Biochemist: A loop tyrosine, next to an arginine and near an exposed strand, marks this site on a bacterial acetyltransferase.

The target is: HARARGLEHRVLELNAADRHNFDIAPLLERYPAAESEVFVALDERAVNYARHKLIADIRLAGYRLFDIVSPQAIVGEGVRLLGNVFVGAGCVLAGPARIGTGSWLELQVLVEEDCRVGTCSTLLAGVQLGRRVEIGQGSTLGAGSVALADTRVGRH

The starting minibinder is: DEIFERAQRFVLTIMSVPAGDEARKIRPSNLRELRREDGDVEYLFEFEGFSFNILYAGDTYIFILPR

Computed backbone of the complex, before any changes:
């Protein structure tokens, strides 16, 4: 049981490395950039670097990326959502926070003033960031996590 | 199942509809598979005059709105 899980994990890691250059040809063939706005949805199996690369390639092809913000979220003045950002219901974001491209904020996430969330990071439900917190790119913070003011959370 | 759940969350957010009674009106039949080719799948979501496409390619879901 444990061996099978370990072996499957190793295989997935090898395949993830092969996905760094996702092909956007299917998108280009069917959805002209001039007529389309795009949002790349989170896939828990994709590595965050590969997702960041895909979003960058889509933007370079001329697509406009949009953010998805719940009407039940409070987004303060001066908050910057840098494209392809998902903000779930009940989130409260205080300005001037910056939320990096491709990041996903689940339900009831609190982001206090002057926070910076790196690209393609995931803040699960109930995460609380104190003032001036910095979250590195590709980070995932577990549900209900609290980062105290001035904390820096590493990449991964 | 997973694609329907993602589409439902997307629609509720875009249409500014709170979860609850209005969310129950969104049915799996609102999501239709349009095309499947070489591992890629294209869907259409339609609900009360609102529509968007979903492209599943490269193990990624991409939501597409017309401009």
């Amino acid at each position: 049981h444990a061996r099978a899980r370990g072996l499957e994990h190793r295989v997935l890691e090898l395949n993830a490395a092969d996905r760094h250059n996702f092909d956007i040809a299917p998108l280009l063939e069917r959805y002209p950039a001039a007529e389309s706005e795009v949002f790349v949805a989170l896939d828990e199996r994709a590595v965050n670097y590969a997702r960041h690369k895909l979003i960058a390639d889509i933007r370079l092809a001329g697509y406009r990326l949009f953010d998805i913000v719940s009407p039940q979220a409070i987004v303060g003045e001066g908050v910057r959502l840098l494209g392809n950002v998902f903000v779930g219901a009940g989130c409260v974001l205080a300005g001037p926070a910056r939320i990096g491209t491709g990041s996903w904020l689940e339900l009831q996430v609190l982001v206090e003033e002057d926070c910076r969330v790196g690209t393609c990071s995931t803040l699960l439900a109930g995460v609380q960031l104190g003032r001036r917190v910095e979250i590195g790119q590709g980070s995932t913070l577990g549900a209900g996590s609290v980062a105290l003011a001035d904390t820096r959370v590493g990449r991964h | 199942d997973e694609i329907f759940e993602r589409a439902q969350r997307f629609v509720l957010t875009i249409m500014s509809v709170p979860a609850g009674d209005e969310a129950r009106k969104i049915r799996p039949s609102n999501l239709r598979e349009l095309r499947r080719e070489d591992g890629d799948v294209e869907y259409l979501f339609e609900f009360e005059g609102f529509s968007f496409n979903i492209l599943y390619a490269g193990d990624t879901y991409i939501f597409i709105l017309p401009r």

Structural biologist: The structures and every shift in binding are computed by a model, not measured.

Biochemist: The binder's Ile64 rests against the target's Leu27 and Tyr31. What's asparagine in place of Ile64 likely to do to binding?

Structural biologist: Likely diminish it greatly. No reliable pose emerges, perhaps because a polar amide suits that greasy patch poorly.

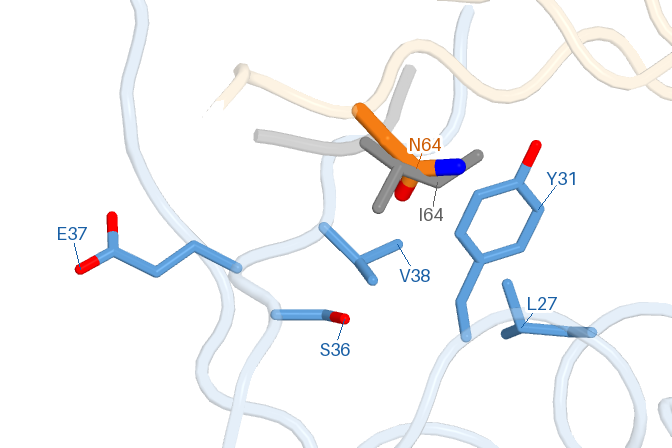
Asparagine (orange) in place of Ile64 (gray), overlaid on the earlier pose, with target Leu27 and Tyr31 in blue. Dashes in these pictures mark polar contacts in a single prediction; the text goes by what most predictions agree on, which may be fewer bonds.

Biochemist: Binder Phe63 pairs its backbone with target Phe39 and touches target Ala41. Which way does arginine in place of Phe63 shift predicted affinity?

Structural biologist: Steeply downward. The binder's placement becomes uncertain; a charge may be hard to accommodate where the strands meet.

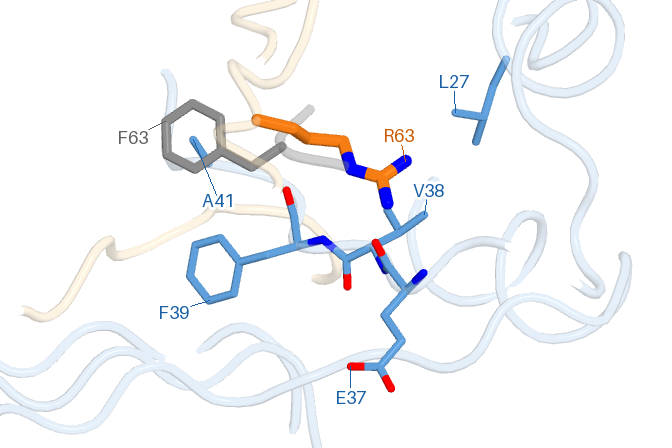
Arginine in place of Phe63, overlaid on the earlier pose near target Phe39 and Ala41.

Biochemist: Take tyrosine in place of Val17, a helix residue grazing target Pro71, with leucine in place of Ile64, against target Leu27 and Tyr31. Is this design predicted to bind more strongly?

Structural biologist: No, it appears weaker, with no dependable pose. The larger ring or the altered branching could fit badly, but their effects can't be separated.

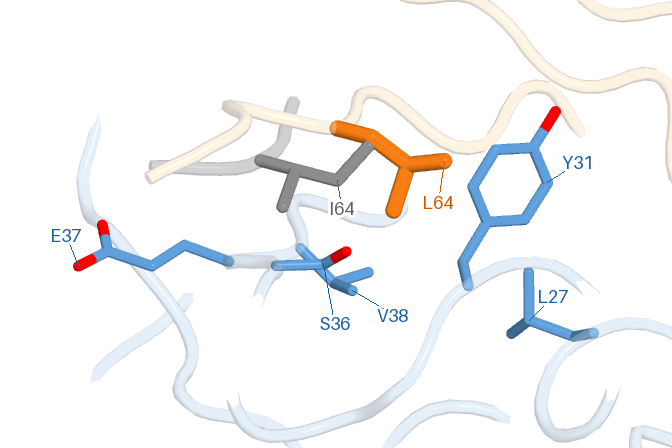
Leucine in place of Ile64, with target Leu27 and Tyr31.

Biochemist: Binder Leu65 pairs its backbone with target Glu37 and leans on target Phe66. Which direction does binding move with glutamate in place of Leu65?

Structural biologist: Far downward, in the prediction. The complex is unresolved, but repulsion from target Glu37 and loss of a nonpolar contact are plausible causes.

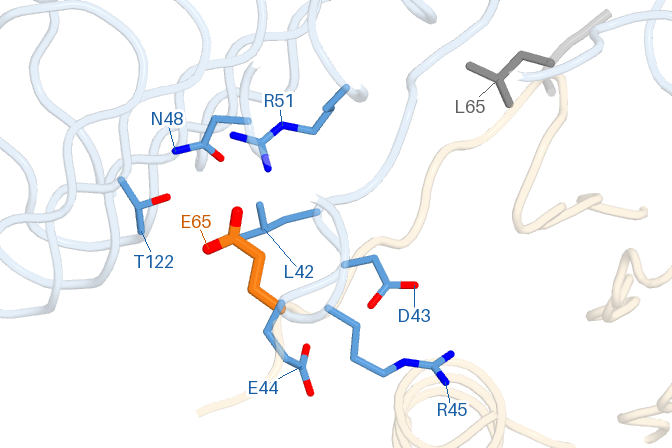
Glutamate in place of Leu65, overlaid on the earlier pose, with target Asp43, Glu44 and Arg45 drawn.

Biochemist: Ser16, in the binder's helix, only brushes target Pro71. What is the expected consequence of leucine in place of Ser16?

Structural biologist: Decline, and a large one. No convincing pose results, and so slight an original contact doesn't explain why.

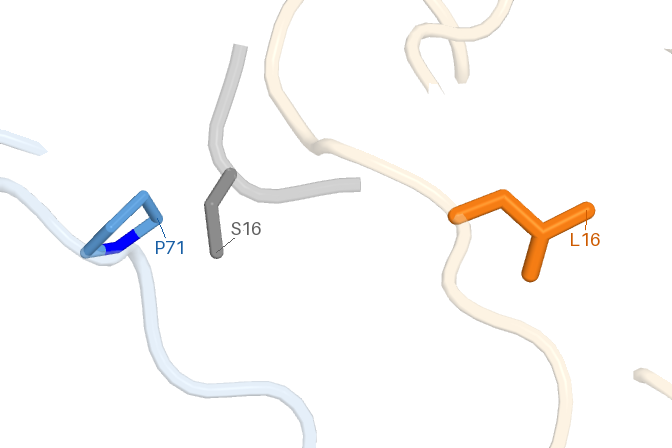
Leucine in place of Ser16, overlaid on the earlier pose near target Pro71.

Biochemist: Binder Thr13 lies against the target's Ile68, Val69 and Ser70. Does serine in place of Thr13 leave binding better or worse than the running best?

Structural biologist: Neither; predicted binding is about equal, so the starting design remains the running best. Lacking the methyl group, serine only skims those residues, suggesting that this packing matters little.

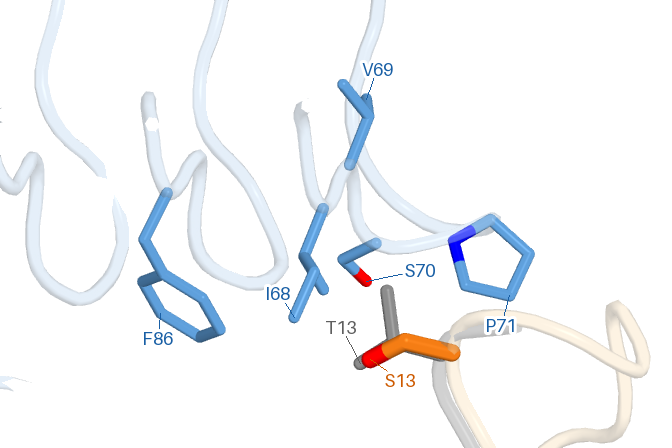
Serine in place of Thr13, with target Ile68, Val69 and Ser70.

Biochemist: What are valine in place of Ile64 and arginine in place of Leu65 likely to do to binding? The isoleucine touches target Leu27 and Tyr31, the leucine target Glu37 and Phe66.

Structural biologist: Likely enhance it, and this becomes the running best. The pose shifts, and valine keeps only the tyrosine contact. Arginine retains the backbone pairing and the packing on target Phe66, while adding a salt bridge to target Glu37. That charge match may explain the contrast with glutamate, though valine could contribute too.

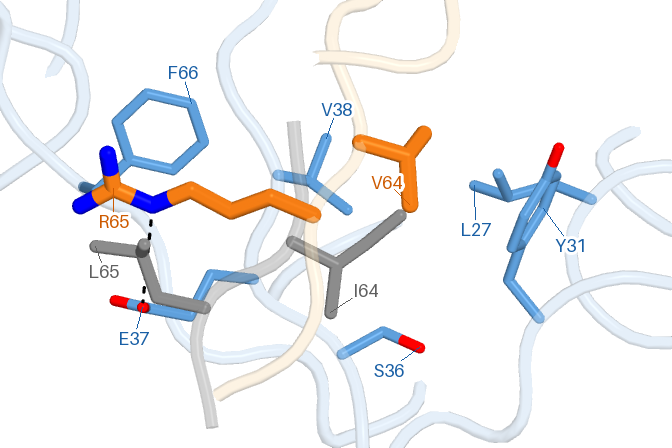
Valine in place of Ile64 and arginine in place of Leu65, with target Tyr31, Glu37 and Phe66.

Biochemist: Binder Ile62 sits against Leu54 in a target helix. Predict how lysine in place of Ile62 shifts affinity.

Structural biologist: Downward; affinity likely drops sharply. The model finds no trustworthy arrangement, probably because lysine brings a charge into a nonpolar contact.

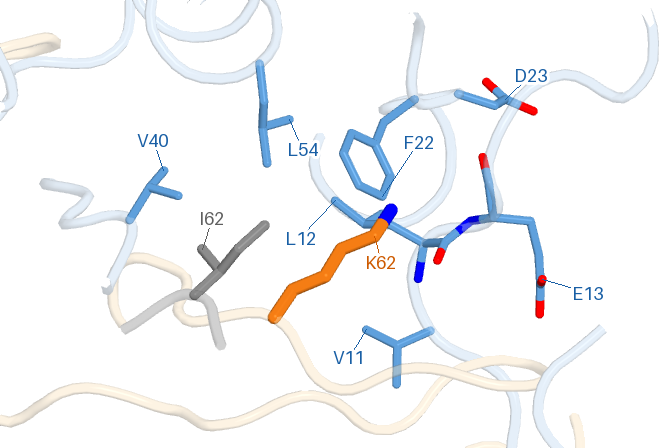
Lysine in place of Ile62, overlaid on the earlier pose near target Val40 and Leu54.

Biochemist: Binder Glu33 has no consistent partner, and binder Asp59 grazes the target's Asp43 and Arg45. With tryptophan in place of Glu33 and methionine in place of Asp59, is stronger binding predicted?

Structural biologist: No, it appears much weaker, and the pose is uncertain. Those sparse contacts don't account for the loss or single out either substitution.

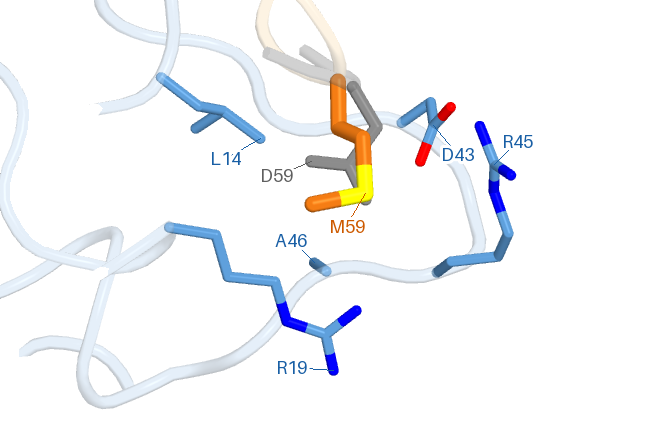
Methionine in place of Asp59, with target Arg19, Asp43 and Arg45.

Biochemist: At that same loop position, which direction does binding move with just arginine in place of Asp59?

Structural biologist: Far downward, as modelled, with no settled pose. Nearby target Arg45 and Arg19, the aspartate's salt-bridge partner in the starting design, may favor an acid and repel arginine.

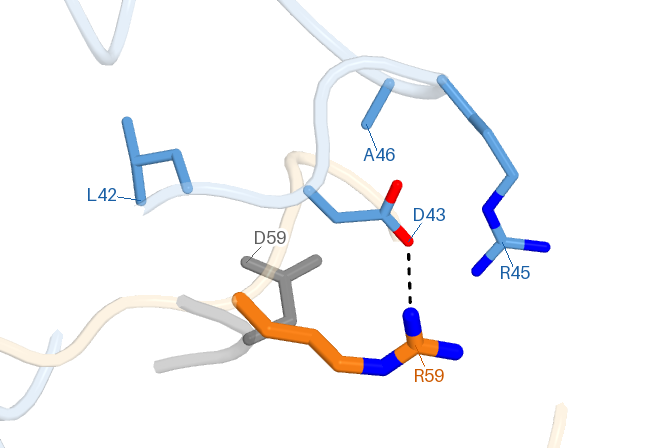
Arginine in place of Asp59, with target Asp43 and Arg45.

Biochemist: Binder Thr60 hydrogen-bonds to the backbone of target Ala41; binder Phe63 pairs with target Phe39 and touches both. What follows from isoleucine in place of Thr60 with valine in place of Phe63?

Structural biologist: Decline, by prediction. In a shifted pose, isoleucine meets target Phe22, Leu42 and Leu54, while valine keeps the backbone pairing and touches target Phe66. The new packing may not repay the lost hydrogen bond and aromatic ring.

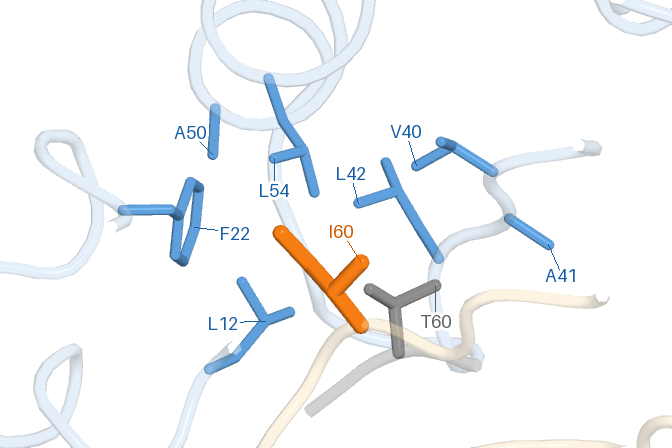
Isoleucine in place of Thr60, with target Phe22, Leu42 and Leu54.

Biochemist: Binder Asp40 hydrogen-bonds to the backbone of target Arg10, and binder Tyr61 pairs its backbone with target Ala41. Does valine in place of Asp40, with phenylalanine in place of Tyr61, leave binding better or worse?

Structural biologist: Much better, the model predicts, and both carry forward. The pose shifts: valine settles on target Pro26, phenylalanine keeps the pairing, and binder Val17 reaches target Ile68 and Ser70. Trading a charge for nonpolar contact plausibly helps, but neither substitution is seen alone.

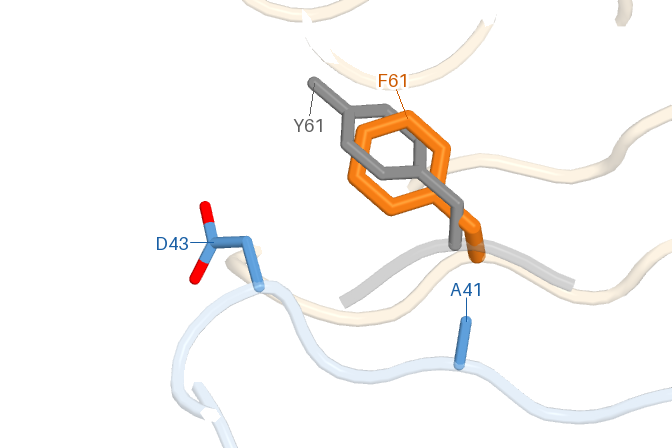
Phenylalanine in place of Tyr61, with target Ala41 and Asp43.

Biochemist: Binder Met15 brushes target Ile68. Binder Arg67 lies along the target's Ala34 to Glu37 and Arg64, bonding to the backbone at target Ala34 and Glu35. What are glutamate in place of Met15 and lysine in place of Arg67 likely to do to binding?

Structural biologist: Likely diminish it. Glutamate finds no steady partner. Lysine keeps target Glu35 and Arg64 but loses the rest, including the bond to target Ala34. Arginine's broad guanidinium may suit this loop better, though either substitution could be responsible.

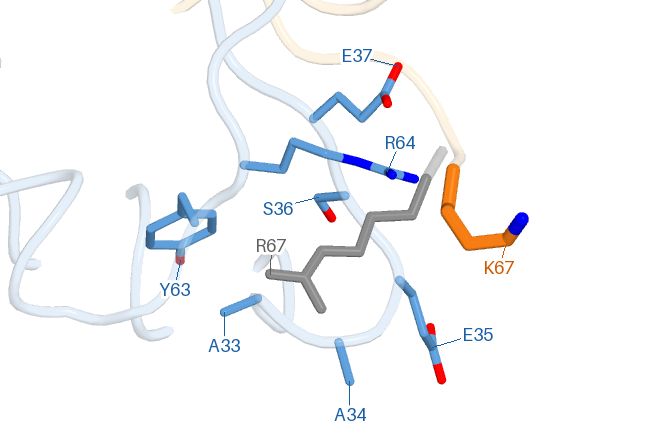
Lysine in place of Arg67, with target Ala34, Glu35 and Arg64.

Biochemist: Binder Arg6 forms a salt bridge with target Asp43, and binder Asn53 touches and hydrogen-bonds to target Tyr31. Predict the affinity shift for lysine in place of Arg6 with arginine in place of Asn53.

Structural biologist: Downward; affinity likely drops. Lysine keeps the bridge but sits near target Arg45, and the new arginine touches the tyrosine without bonding to it. Either the repulsion or the missing bond could be the cost.

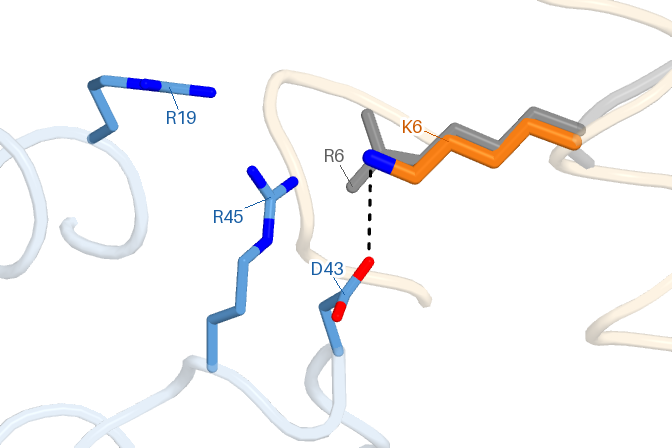
Lysine in place of Arg6, with target Asp43 and Arg45.

Biochemist: Gly20, in a binder loop, just reaches target Pro71 and Gln72. Is the design with proline in place of Gly20 predicted to bind more strongly?

Structural biologist: No, it appears weaker. Proline makes no lasting contact, and packing rearranges elsewhere, with binder Phe52 leaving target Phe66 and binder Leu55 leaving target Tyr31. The loop may need glycine's flexibility.

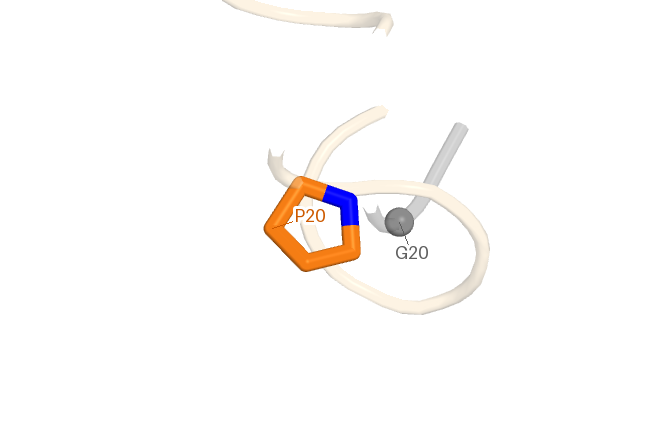
Proline in place of Gly20, with the earlier binder overlaid on the new pose and no target residue near enough to draw.

Biochemist: Pro18, in the binder's helix, rests on target Ile68. Which direction does binding move with leucine in place of Pro18?

Structural biologist: Upward, as computed, giving a new running best. Leucine keeps that contact, binder Thr13 meets target Phe86, and binder Ile14 moves from target Phe86 and Trp104 to target Phe39 and Ile68. Leucine has the backbone amide hydrogen that proline lacks, so the helix may seat better.

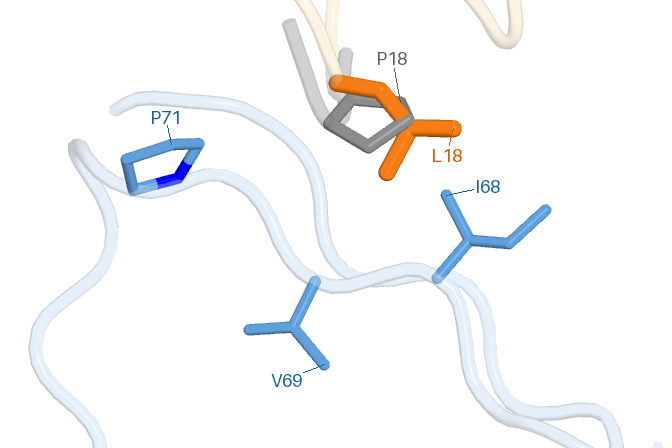
Leucine in place of Pro18, with target Ile68, Val69 and Pro71.

Biochemist: Binder Phe10 contacts target Ala41 and Leu42. Binder Glu42 forms a salt bridge with target Arg30, and both touches and hydrogen-bonds to target Tyr31. What comes of valine in place of Phe10 with aspartate in place of Glu42?

Structural biologist: Improvement, by prediction, and both are kept. Valine scarcely reaches target Ala41, aspartate preserves both polar interactions, and binder Ile62 gains contact with target Leu54. Smaller side chains may let the surfaces settle together, though the contacts give no clear explanation.

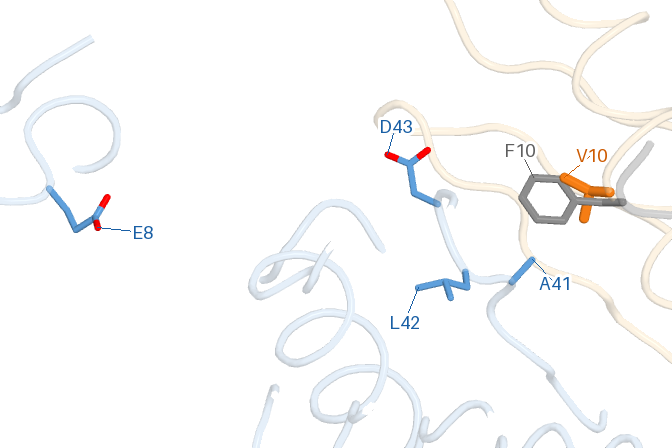
Valine in place of Phe10, with target Ala41 and Leu42.

Biochemist: Binder Thr13 touches target Phe86, and binder Val64 touches target Tyr31. Is binding better or worse than the running best with arginine in place of Thr13 and isoleucine in place of Val64?

Structural biologist: Neither; modelled binding looks about equal, and the pair isn't kept. Arginine lies on target Trp104 and bridges to target Glu106, while isoleucine adds target Leu27. Binder Ile62 loses target Val40, which may offset those gains.

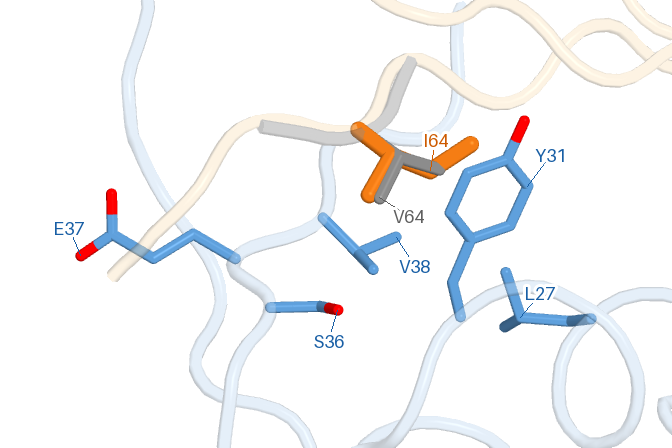
Isoleucine in place of Val64, with target Leu27 and Tyr31.

Biochemist: Binder Val17 nestles among target Ile68, Val69, Ser70 and Phe86, while binder Arg35 sits near the like-charged target Arg30. What are methionine in place of Val17 and glutamate in place of Arg35 likely to do to binding?

Structural biologist: Likely diminish it. Methionine keeps only the phenylalanine, reaching toward target Gly88 and Leu107 instead. Glutamate bridges to target Arg30, but binder Asp42 loses its own bridge there. The pair may merely swap one salt bridge for another while giving up valine's compact fit.

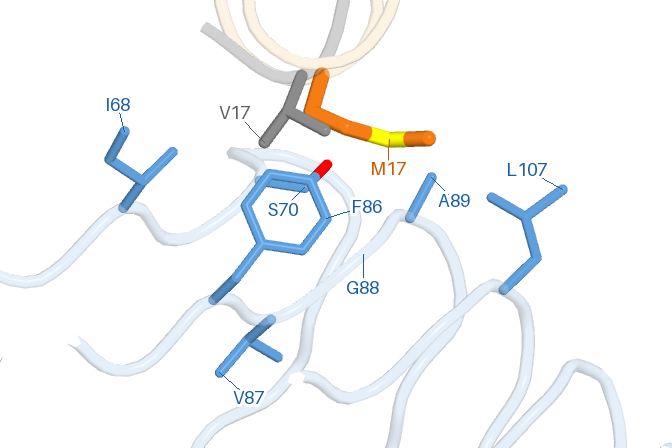
Methionine in place of Val17, with target Phe86, Gly88 and Leu107.

Biochemist: Which design comes out best overall?

Structural biologist: The one whose substitutions give the binder Val10, Leu18, Val40, Asp42, Phe61, Val64 and Arg65. It is predicted to bind far better than the start, with a confidently modelled interface.

Its sequence is: DEIFERAQRVVLTIMSVLAGDEARKIRPSNLRELRREDGVVDYLFEFEGFSFNILYAGDTFIFVRPR

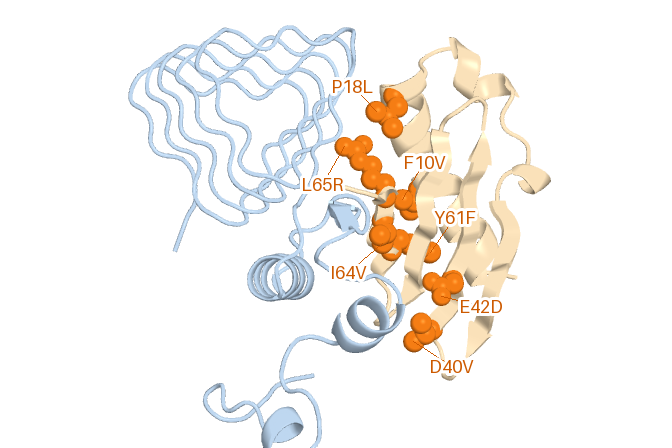
The whole final complex, with the target pale blue, the binder pale orange and side chains that differ from the start as orange spheres.

Biochemist: So what does this target want from a binder?

Structural biologist: The predictions favor a strand whose positions 61, 63, 65 and adjoining 67 pair with the backbone of target Ala41, Phe39, Glu37 and Glu35. Along it, they favor nonpolar side chains: isoleucine at 62 against target Val40 and Leu54, phenylalanine at 63, and valine or isoleucine at 64 against target Tyr31. Arginines suit 65 and 67, beside the target's glutamates.

On the binder's neighboring strands, the favored design sets Val40 on target Pro26 and offers target Tyr31 hydrogen bonds from Asp42 and Asn53, the acid also bridging to target Arg30. The binder's helix covers target Ile68 with Ile14, Val17 and Leu18. Several of these preferences rest on paired substitutions, so individual credit is uncertain.

The predictions argue against a positive charge at binder positions 59, 62 or 63, asparagine at 64, an acid at 65, proline at 18 or 20, and extra bulk at 16 or possibly 17.